# Substitutions in an antibody Fv against a helix-turn-helix protein

The binder covered a surface of helices and loops on an HTH cro/C1-type domain-containing protein from Bacillota, where hydrophobic side chains lay among charged and polar ones. All structures and binding effects here were model predictions, so experiments might show something different.

Target sequence: MKLDRIKLITEMARRRMTVVEMAKITGISRVTITNVRSGKSCSAAVGYAIAKALNMDPADLLETTED

Starting Fv: VH: QVQLQQSGAELMKPGASVKISCKSTGYTFTKYFMEWIKQRPGHGLEWIGEILAKYGIINYNEKFKGKATFTADTSSNTAYMQLSSLTFEDSAVYYCARRTFKKYSQALDYWGQGTSVTVSS VL: DIVMTQSPSSLSASLGGRVTITCKASQDIYNSLGWYQHRPGKGPRLLIHYSSRLAPGIPSRFSGGGSGRDYSFNISNLEPEDIATYYCLQTMARDTFGGGTKLEIK

Residues are numbered sequentially along each chain, without an antibody numbering scheme. Binder residues are marked VH or VL, and unmarked residues belong to the target.

Initially, VH Phe33, VH Glu50 and VH Asn59 gathered around Tyr48, while VL Asp95 formed a salt bridge with Lys52. CDR-H3 lay along the stretch from Asn55 to Pro58, and VL reached across to Glu21 and Ile25. Each candidate was compared with the parent, the best design up to that point.

## VL methionine 92 to phenylalanine

The binder bearing VL methionine 92 to phenylalanine was predicted to underperform the parent by a wide margin. In CDR-L3, the methionine had packed against Ile25 and Ala53. The candidate could not be placed reliably on the target, perhaps because a broad, rigid ring did not fit that small hydrophobic patch.

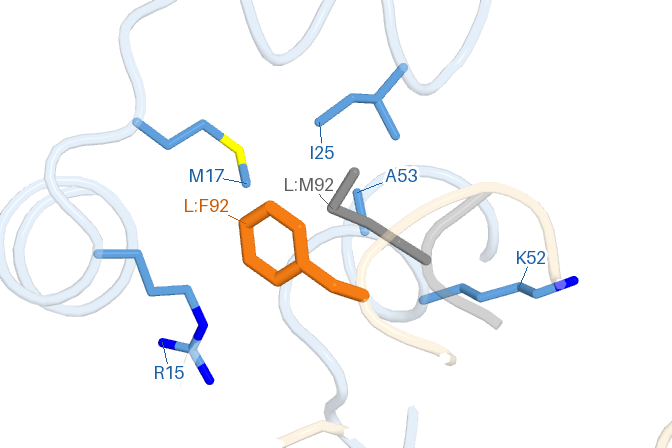
VL methionine 92 to phenylalanine near Ile25 and Ala53, with the old side chain gray, the new one orange and target residues blue. The close-ups each come from a single predicted structure, whose polar contacts are dashed; the text follows the consensus of the predictions, so the two can differ.

## VH tyrosine 104 to lysine

The VH tyrosine 104 to lysine variant was expected to bind about as strongly as the parent. The CDR-H3 tyrosine had rested against Arg14, whereas lysine only grazed Arg15 and Asn55. The ring's packing apparently contributed little, and the parent was kept.

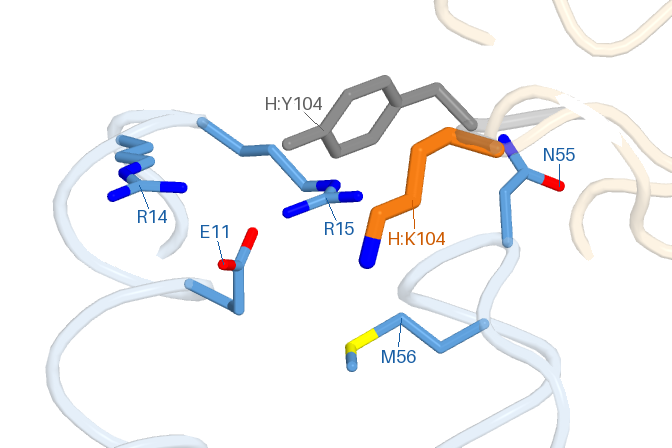
VH tyrosine 104 to lysine near Arg14, Arg15 and Asn55.

## VH phenylalanine 101 to serine

Changing VH phenylalanine 101 to serine gave a worse predicted binder than the parent. This CDR-H3 ring had covered Met56, Asp57 and Pro58, and the candidate's position on the target was uncertain. A small polar side chain presumably could not replace that much nonpolar surface.

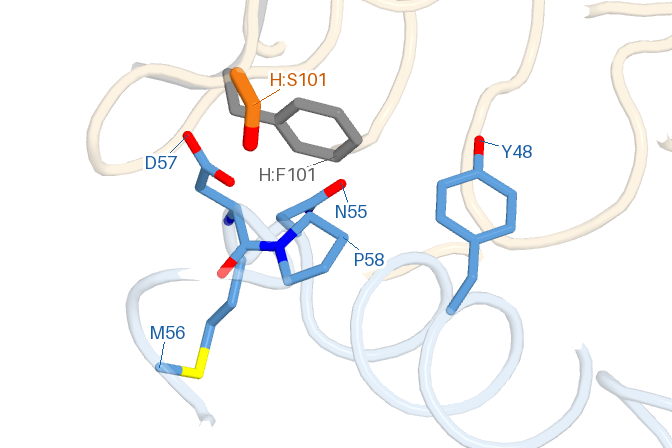
VH phenylalanine 101 to serine, laid onto the parent's pose near Met56, Asp57 and Pro58.

## VH phenylalanine 101 to glycine

The binder bearing VH phenylalanine 101 to glycine fell far below the parent in the predictions. Again no dependable binding arrangement emerged. Glycine removed the side chain altogether and may also have loosened the loop, which could explain why it cost more than serine.

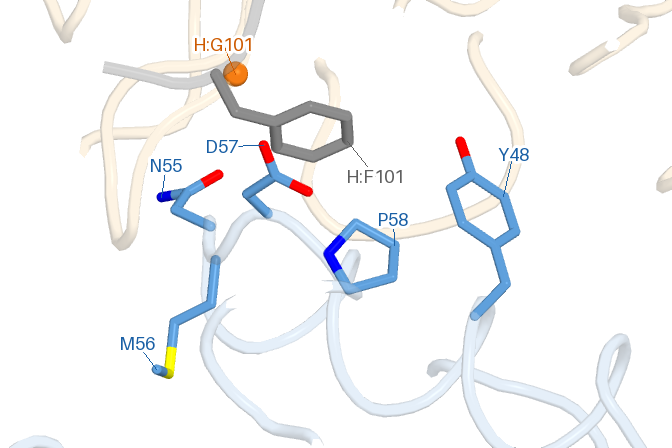
VH phenylalanine 101 to glycine, laid onto the parent's pose near Met56, Asp57 and Pro58.

## VL methionine 92 to isoleucine

The VL methionine 92 to isoleucine variant was predicted to bind much more strongly, and became the parent. Isoleucine packed against Ile25 and Ala53, just as methionine had. Elsewhere, VH Tyr104 gained packing on Arg15, and VL Tyr30 on Glu21. With the same partners at the substituted site, the likely difference was fit: isoleucine is more compact than phenylalanine and has less flexibility to lose on binding than methionine.

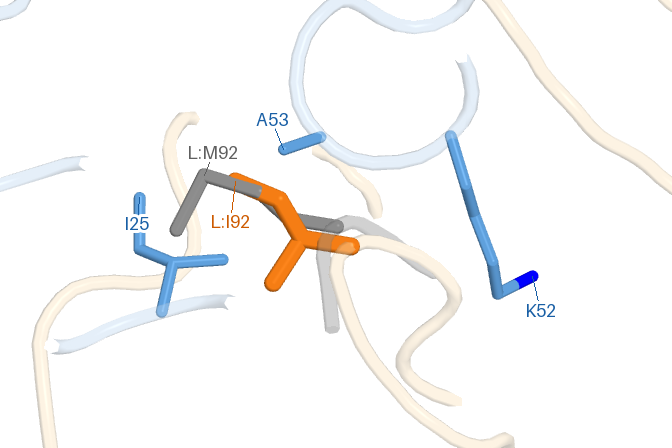
VL methionine 92 to isoleucine near Ile25, Lys52 and Ala53.

## VL alanine 93 to glycine

Changing VL alanine 93 to glycine produced a better modelled binder, which was carried forward. This CDR-L3 alanine had only brushed Ile25 and Lys52, whereas glycine hydrogen-bonded to Lys52 through its backbone. VH Ile57 also gained packing on Tyr48. Removing the methyl group may have let the loop turn its backbone toward the lysine.

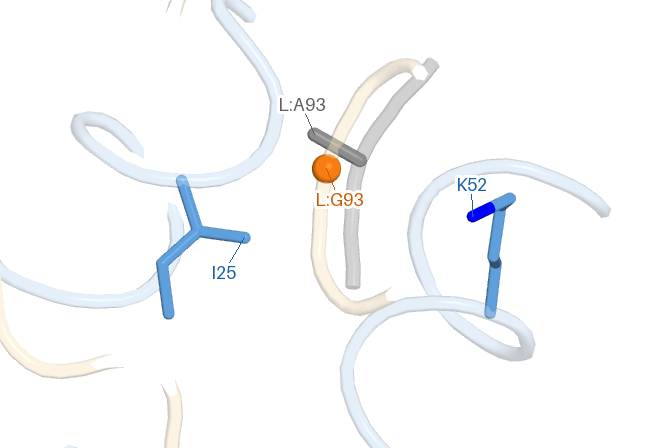
VL alanine 93 to glycine near Ile25 and Lys52.

## VH glutamine 106 to aspartate

The binder bearing VH glutamine 106 to aspartate was computed to perform far worse than the parent. The CDR-H3 glutamine had packed against and hydrogen-bonded to Lys52 and Asn55, with a bond to the Lys52 backbone as well. Aspartate scarcely reached either residue, and VL Asp28 now lay near the like-charged Glu21. An acid beside a lysine might seem attractive, but this one was probably too short, and it could not donate hydrogen bonds.

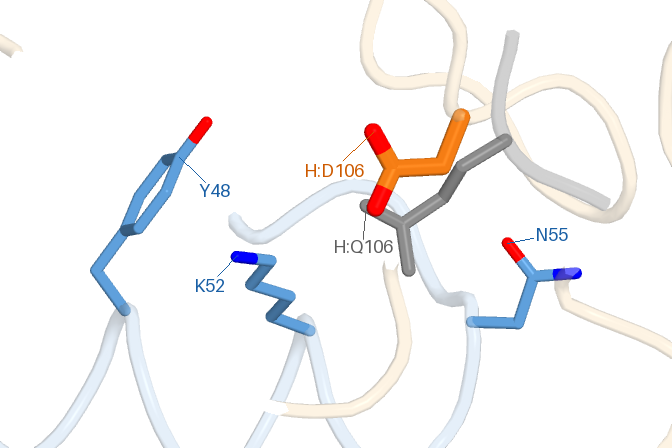
VH glutamine 106 to aspartate near Lys52 and Asn55.

## VL tyrosine 30 to methionine

The VL tyrosine 30 to methionine variant was expected to bind less strongly than the parent. The CDR-L1 tyrosine had spanned Met17, Glu21 and Ile25, but methionine retained only Met17. VH Ile57 also lost its packing on Tyr48. A broad ring with a polar tip seemed to suit this mixed surface better than a narrow chain.

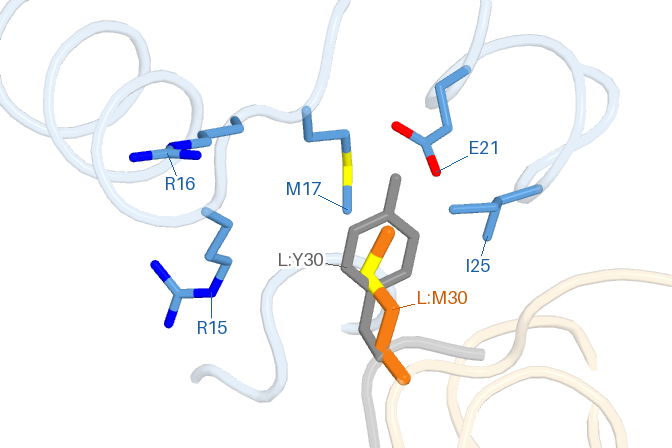
VL tyrosine 30 to methionine near Met17, Glu21 and Ile25.

## VH threonine 100 to asparagine

Changing VH threonine 100 to asparagine yielded a better predicted binder, and this candidate became the parent. Neither side chain made a persistent contact with the target, and VH Gln106 stopped packing on Asn55. The contacts did not explain the gain, although an effect on the shape of CDR-H3 was possible.

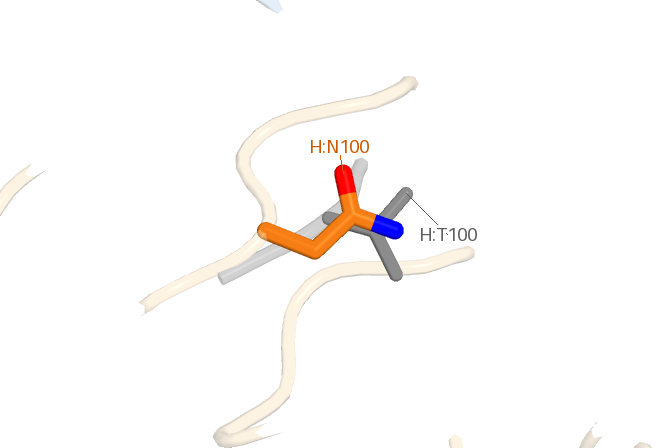
VH threonine 100 to asparagine, with no target residue close enough to be drawn.

## VL arginine 94 to glutamate

The binder bearing VL arginine 94 to glutamate performed like the parent in the predictions and was not adopted. Both side chains at this CDR-L3 position made only marginal contact with Lys52, so reversing the charge created no salt bridge. VH Tyr104 lost its backbone-to-backbone hydrogen bond with Asn55, and VH Gln106 its bond to the Lys52 backbone, without evident net cost.

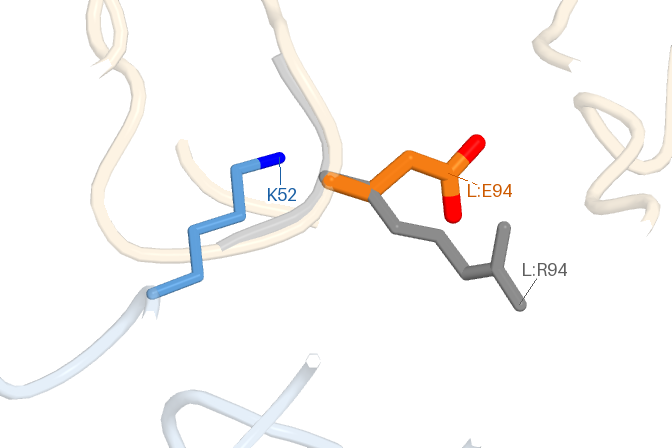
VL arginine 94 to glutamate near Lys52.

## VL serine 32 to lysine

The VL serine 32 to lysine variant was predicted to bind far less strongly than the parent. The CDR-L1 serine had hydrogen-bonded to Asn55, while lysine found no lasting partner. The whole binder shifted, breaking the backbone hydrogen bonds from VH Phe101 to Asp57 and from VH Tyr104 to Asn55. There was probably no room for a long, charged side chain.

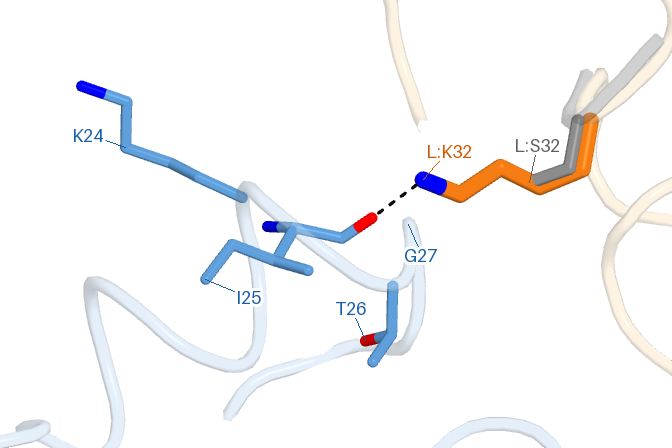
VL serine 32 to lysine near Lys24 and Ile25, with the parent laid onto the new pose.

## VH leucine 52 to methionine

Changing VH leucine 52 to methionine gave about as good a modelled binder as the parent, which stayed in place. Both residues packed on Tyr48 from CDR-H2, suggesting that either medium-sized hydrophobic side chain could cover that part of the ring.

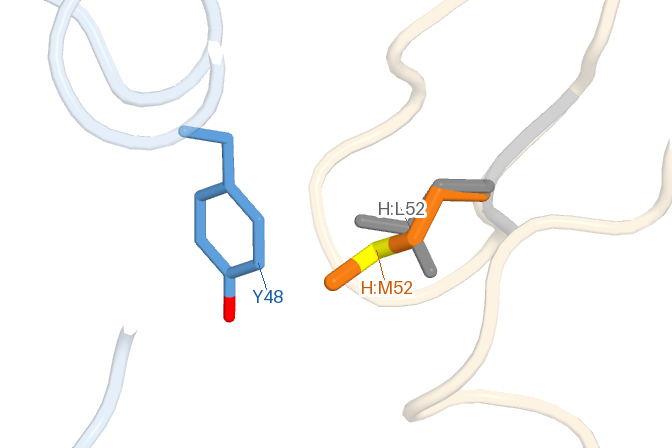
VH leucine 52 to methionine beside Tyr48.

## VL serine 32 to glycine

The binder bearing VL serine 32 to glycine was computed to perform like the parent and was not retained. The hydrogen bond to Asn55 disappeared, and CDR-H3 rearranged its contacts. VH Arg99 gained packing on Lys52, VH Phe101 traded its backbone bond with Asp57 for packing, and VH Gln106 switched from the backbone of Lys52 to that of Met56. These adjustments may have offset the loss.

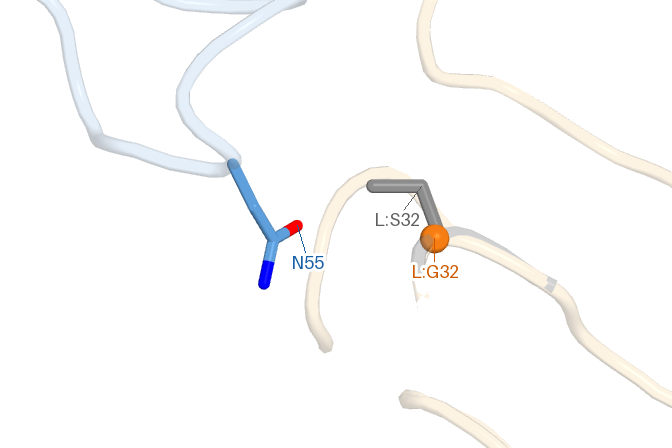
VL serine 32 to glycine near Asn55.

## VH tyrosine 104 to leucine

The VH tyrosine 104 to leucine variant was expected to bind about as strongly, leaving the parent unchanged. In this parent, the tyrosine bonded to Asn55 through its backbone, whereas leucine kept no steady contact. VH Phe101 again traded its Asp57 bond for packing, VH Gln106 switched to the Met56 backbone, and VL Tyr30 lost Ile25. The loop appeared to have more than one comparable way to sit.

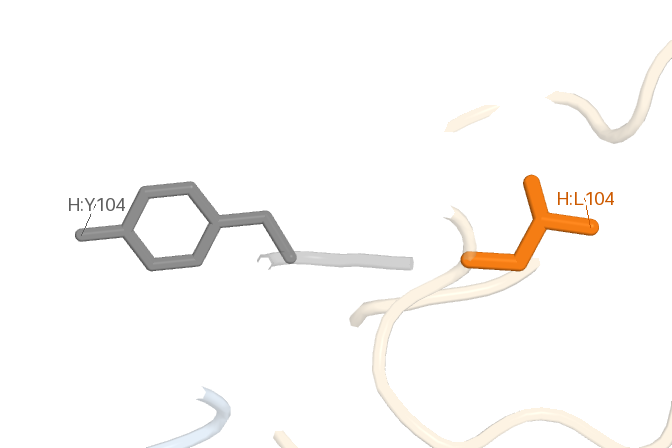
VH tyrosine 104 to leucine, with the parent laid onto the new pose and no target residue close enough to be drawn.

## VH glutamine 106 to asparagine

Changing VH glutamine 106 to asparagine made a worse predicted binder than the parent. The hydrogen bond to the Lys52 backbone gave way to glancing contacts with Lys52 and Asn55, and VL Ser32 lost its bond to Asn55. Asparagine kept the amide but was one methylene shorter. Together with the aspartate result, this suggested that reach mattered here.

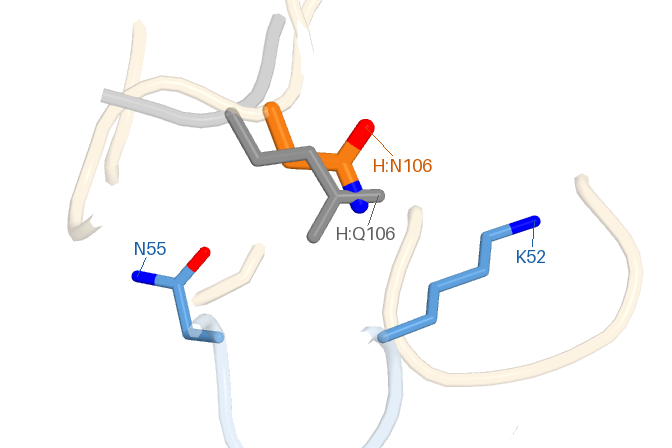
VH glutamine 106 to asparagine near Lys52 and Asn55.

## VL serine 32 to alanine

The binder bearing VL serine 32 to alanine was predicted to underperform the parent. Alanine could not form serine's hydrogen bond and only skimmed Asn55. VH Tyr104 lost its backbone-to-backbone bond with that residue, although VH Phe101 gained packing on Asp57. Since glycine had been tolerated, the missing hydroxyl could not be the whole explanation. The methyl group perhaps hindered the adjustments that glycine allowed.

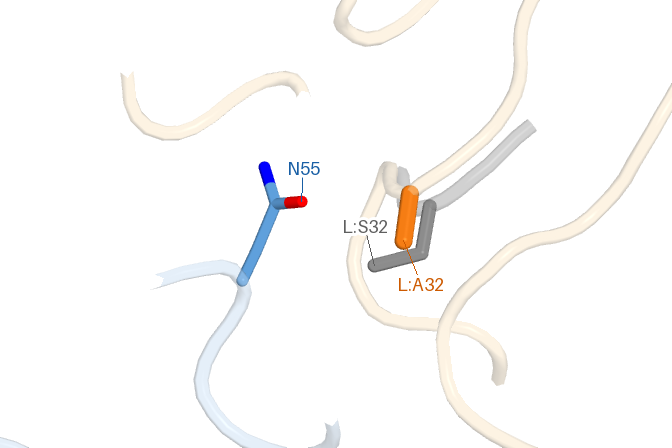
VL serine 32 to alanine near Asn55.

## VH tyrosine 104 to asparagine

The VH tyrosine 104 to asparagine variant was modelled as binding about as strongly as the parent and was not adopted. It kept one of tyrosine's two backbone hydrogen bonds to Asn55. VH Gln106 packed on Asn55 and exchanged the Lys52 backbone for that of Met56, VH Phe101 gained packing on Asp57, and VL Ser32 lost its Asn55 bond. As with lysine and leucine, side-chain identity seemed to matter little.

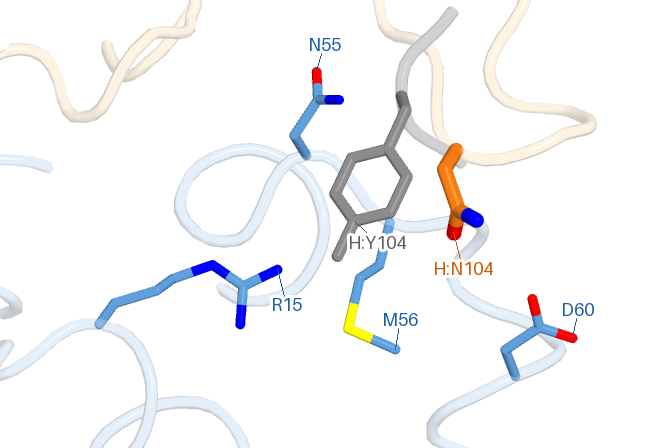
VH tyrosine 104 to asparagine near Arg15, Asn55 and Met56.

## The resulting design

The best design combined VL methionine 92 to isoleucine, VL alanine 93 to glycine and VH threonine 100 to asparagine. It was predicted to bind far better than the starting Fv, with a confidently modelled interface.

Final Fv: VH: QVQLQQSGAELMKPGASVKISCKSTGYTFTKYFMEWIKQRPGHGLEWIGEILAKYGIINYNEKFKGKATFTADTSSNTAYMQLSSLTFEDSAVYYCARRNFKKYSQALDYWGQGTSVTVSS VL: DIVMTQSPSSLSASLGGRVTITCKASQDIYNSLGWYQHRPGKGPRLLIHYSSRLAPGIPSRFSGGGSGRDYSFNISNLEPEDIATYYCLQTIGRDTFGGGTKLEIK

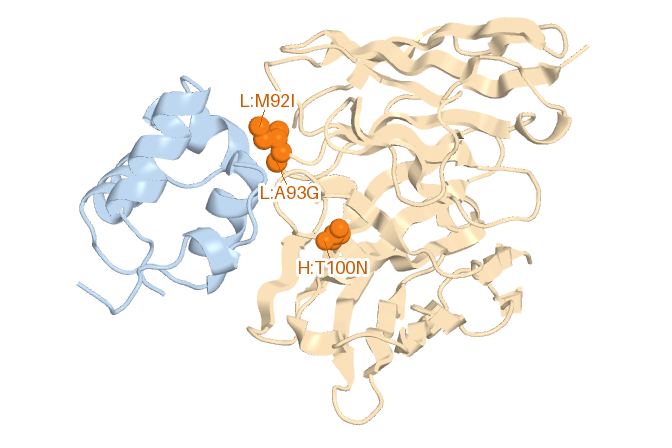
The final complex, with the target pale blue, the binder pale orange and the substituted side chains as orange spheres.

## What the target wanted from a binder

The predictions favored a compact, branched hydrophobic residue at VL 92 against Ile25 and Ala53, and aromatic rings at VH 101, over Tyr48, Lys52 and Pro58, and at VL 30, beside Met17, Glu21 and Ile25. Lys52 was best served by glutamine's long, neutral amide at VH 106 and the glycine backbone at VL 93, alongside the untested VL Asp95 salt bridge. Tyr48 was also covered by VH Phe33, VH Tyr55, VH Ile57 and VH Leu52, where methionine served equally well. Near Asn55, VL 32 suited serine or glycine. Asparagine was preferred at VH 100 for reasons that remained unclear, while VH 104 and VL 94 tolerated the changes tried.

The predictions argued against a bulky ring at VL 92, small residues at VH 101, shorter side chains at VH 106, methionine at VL 30, and lysine or alanine at VL 32.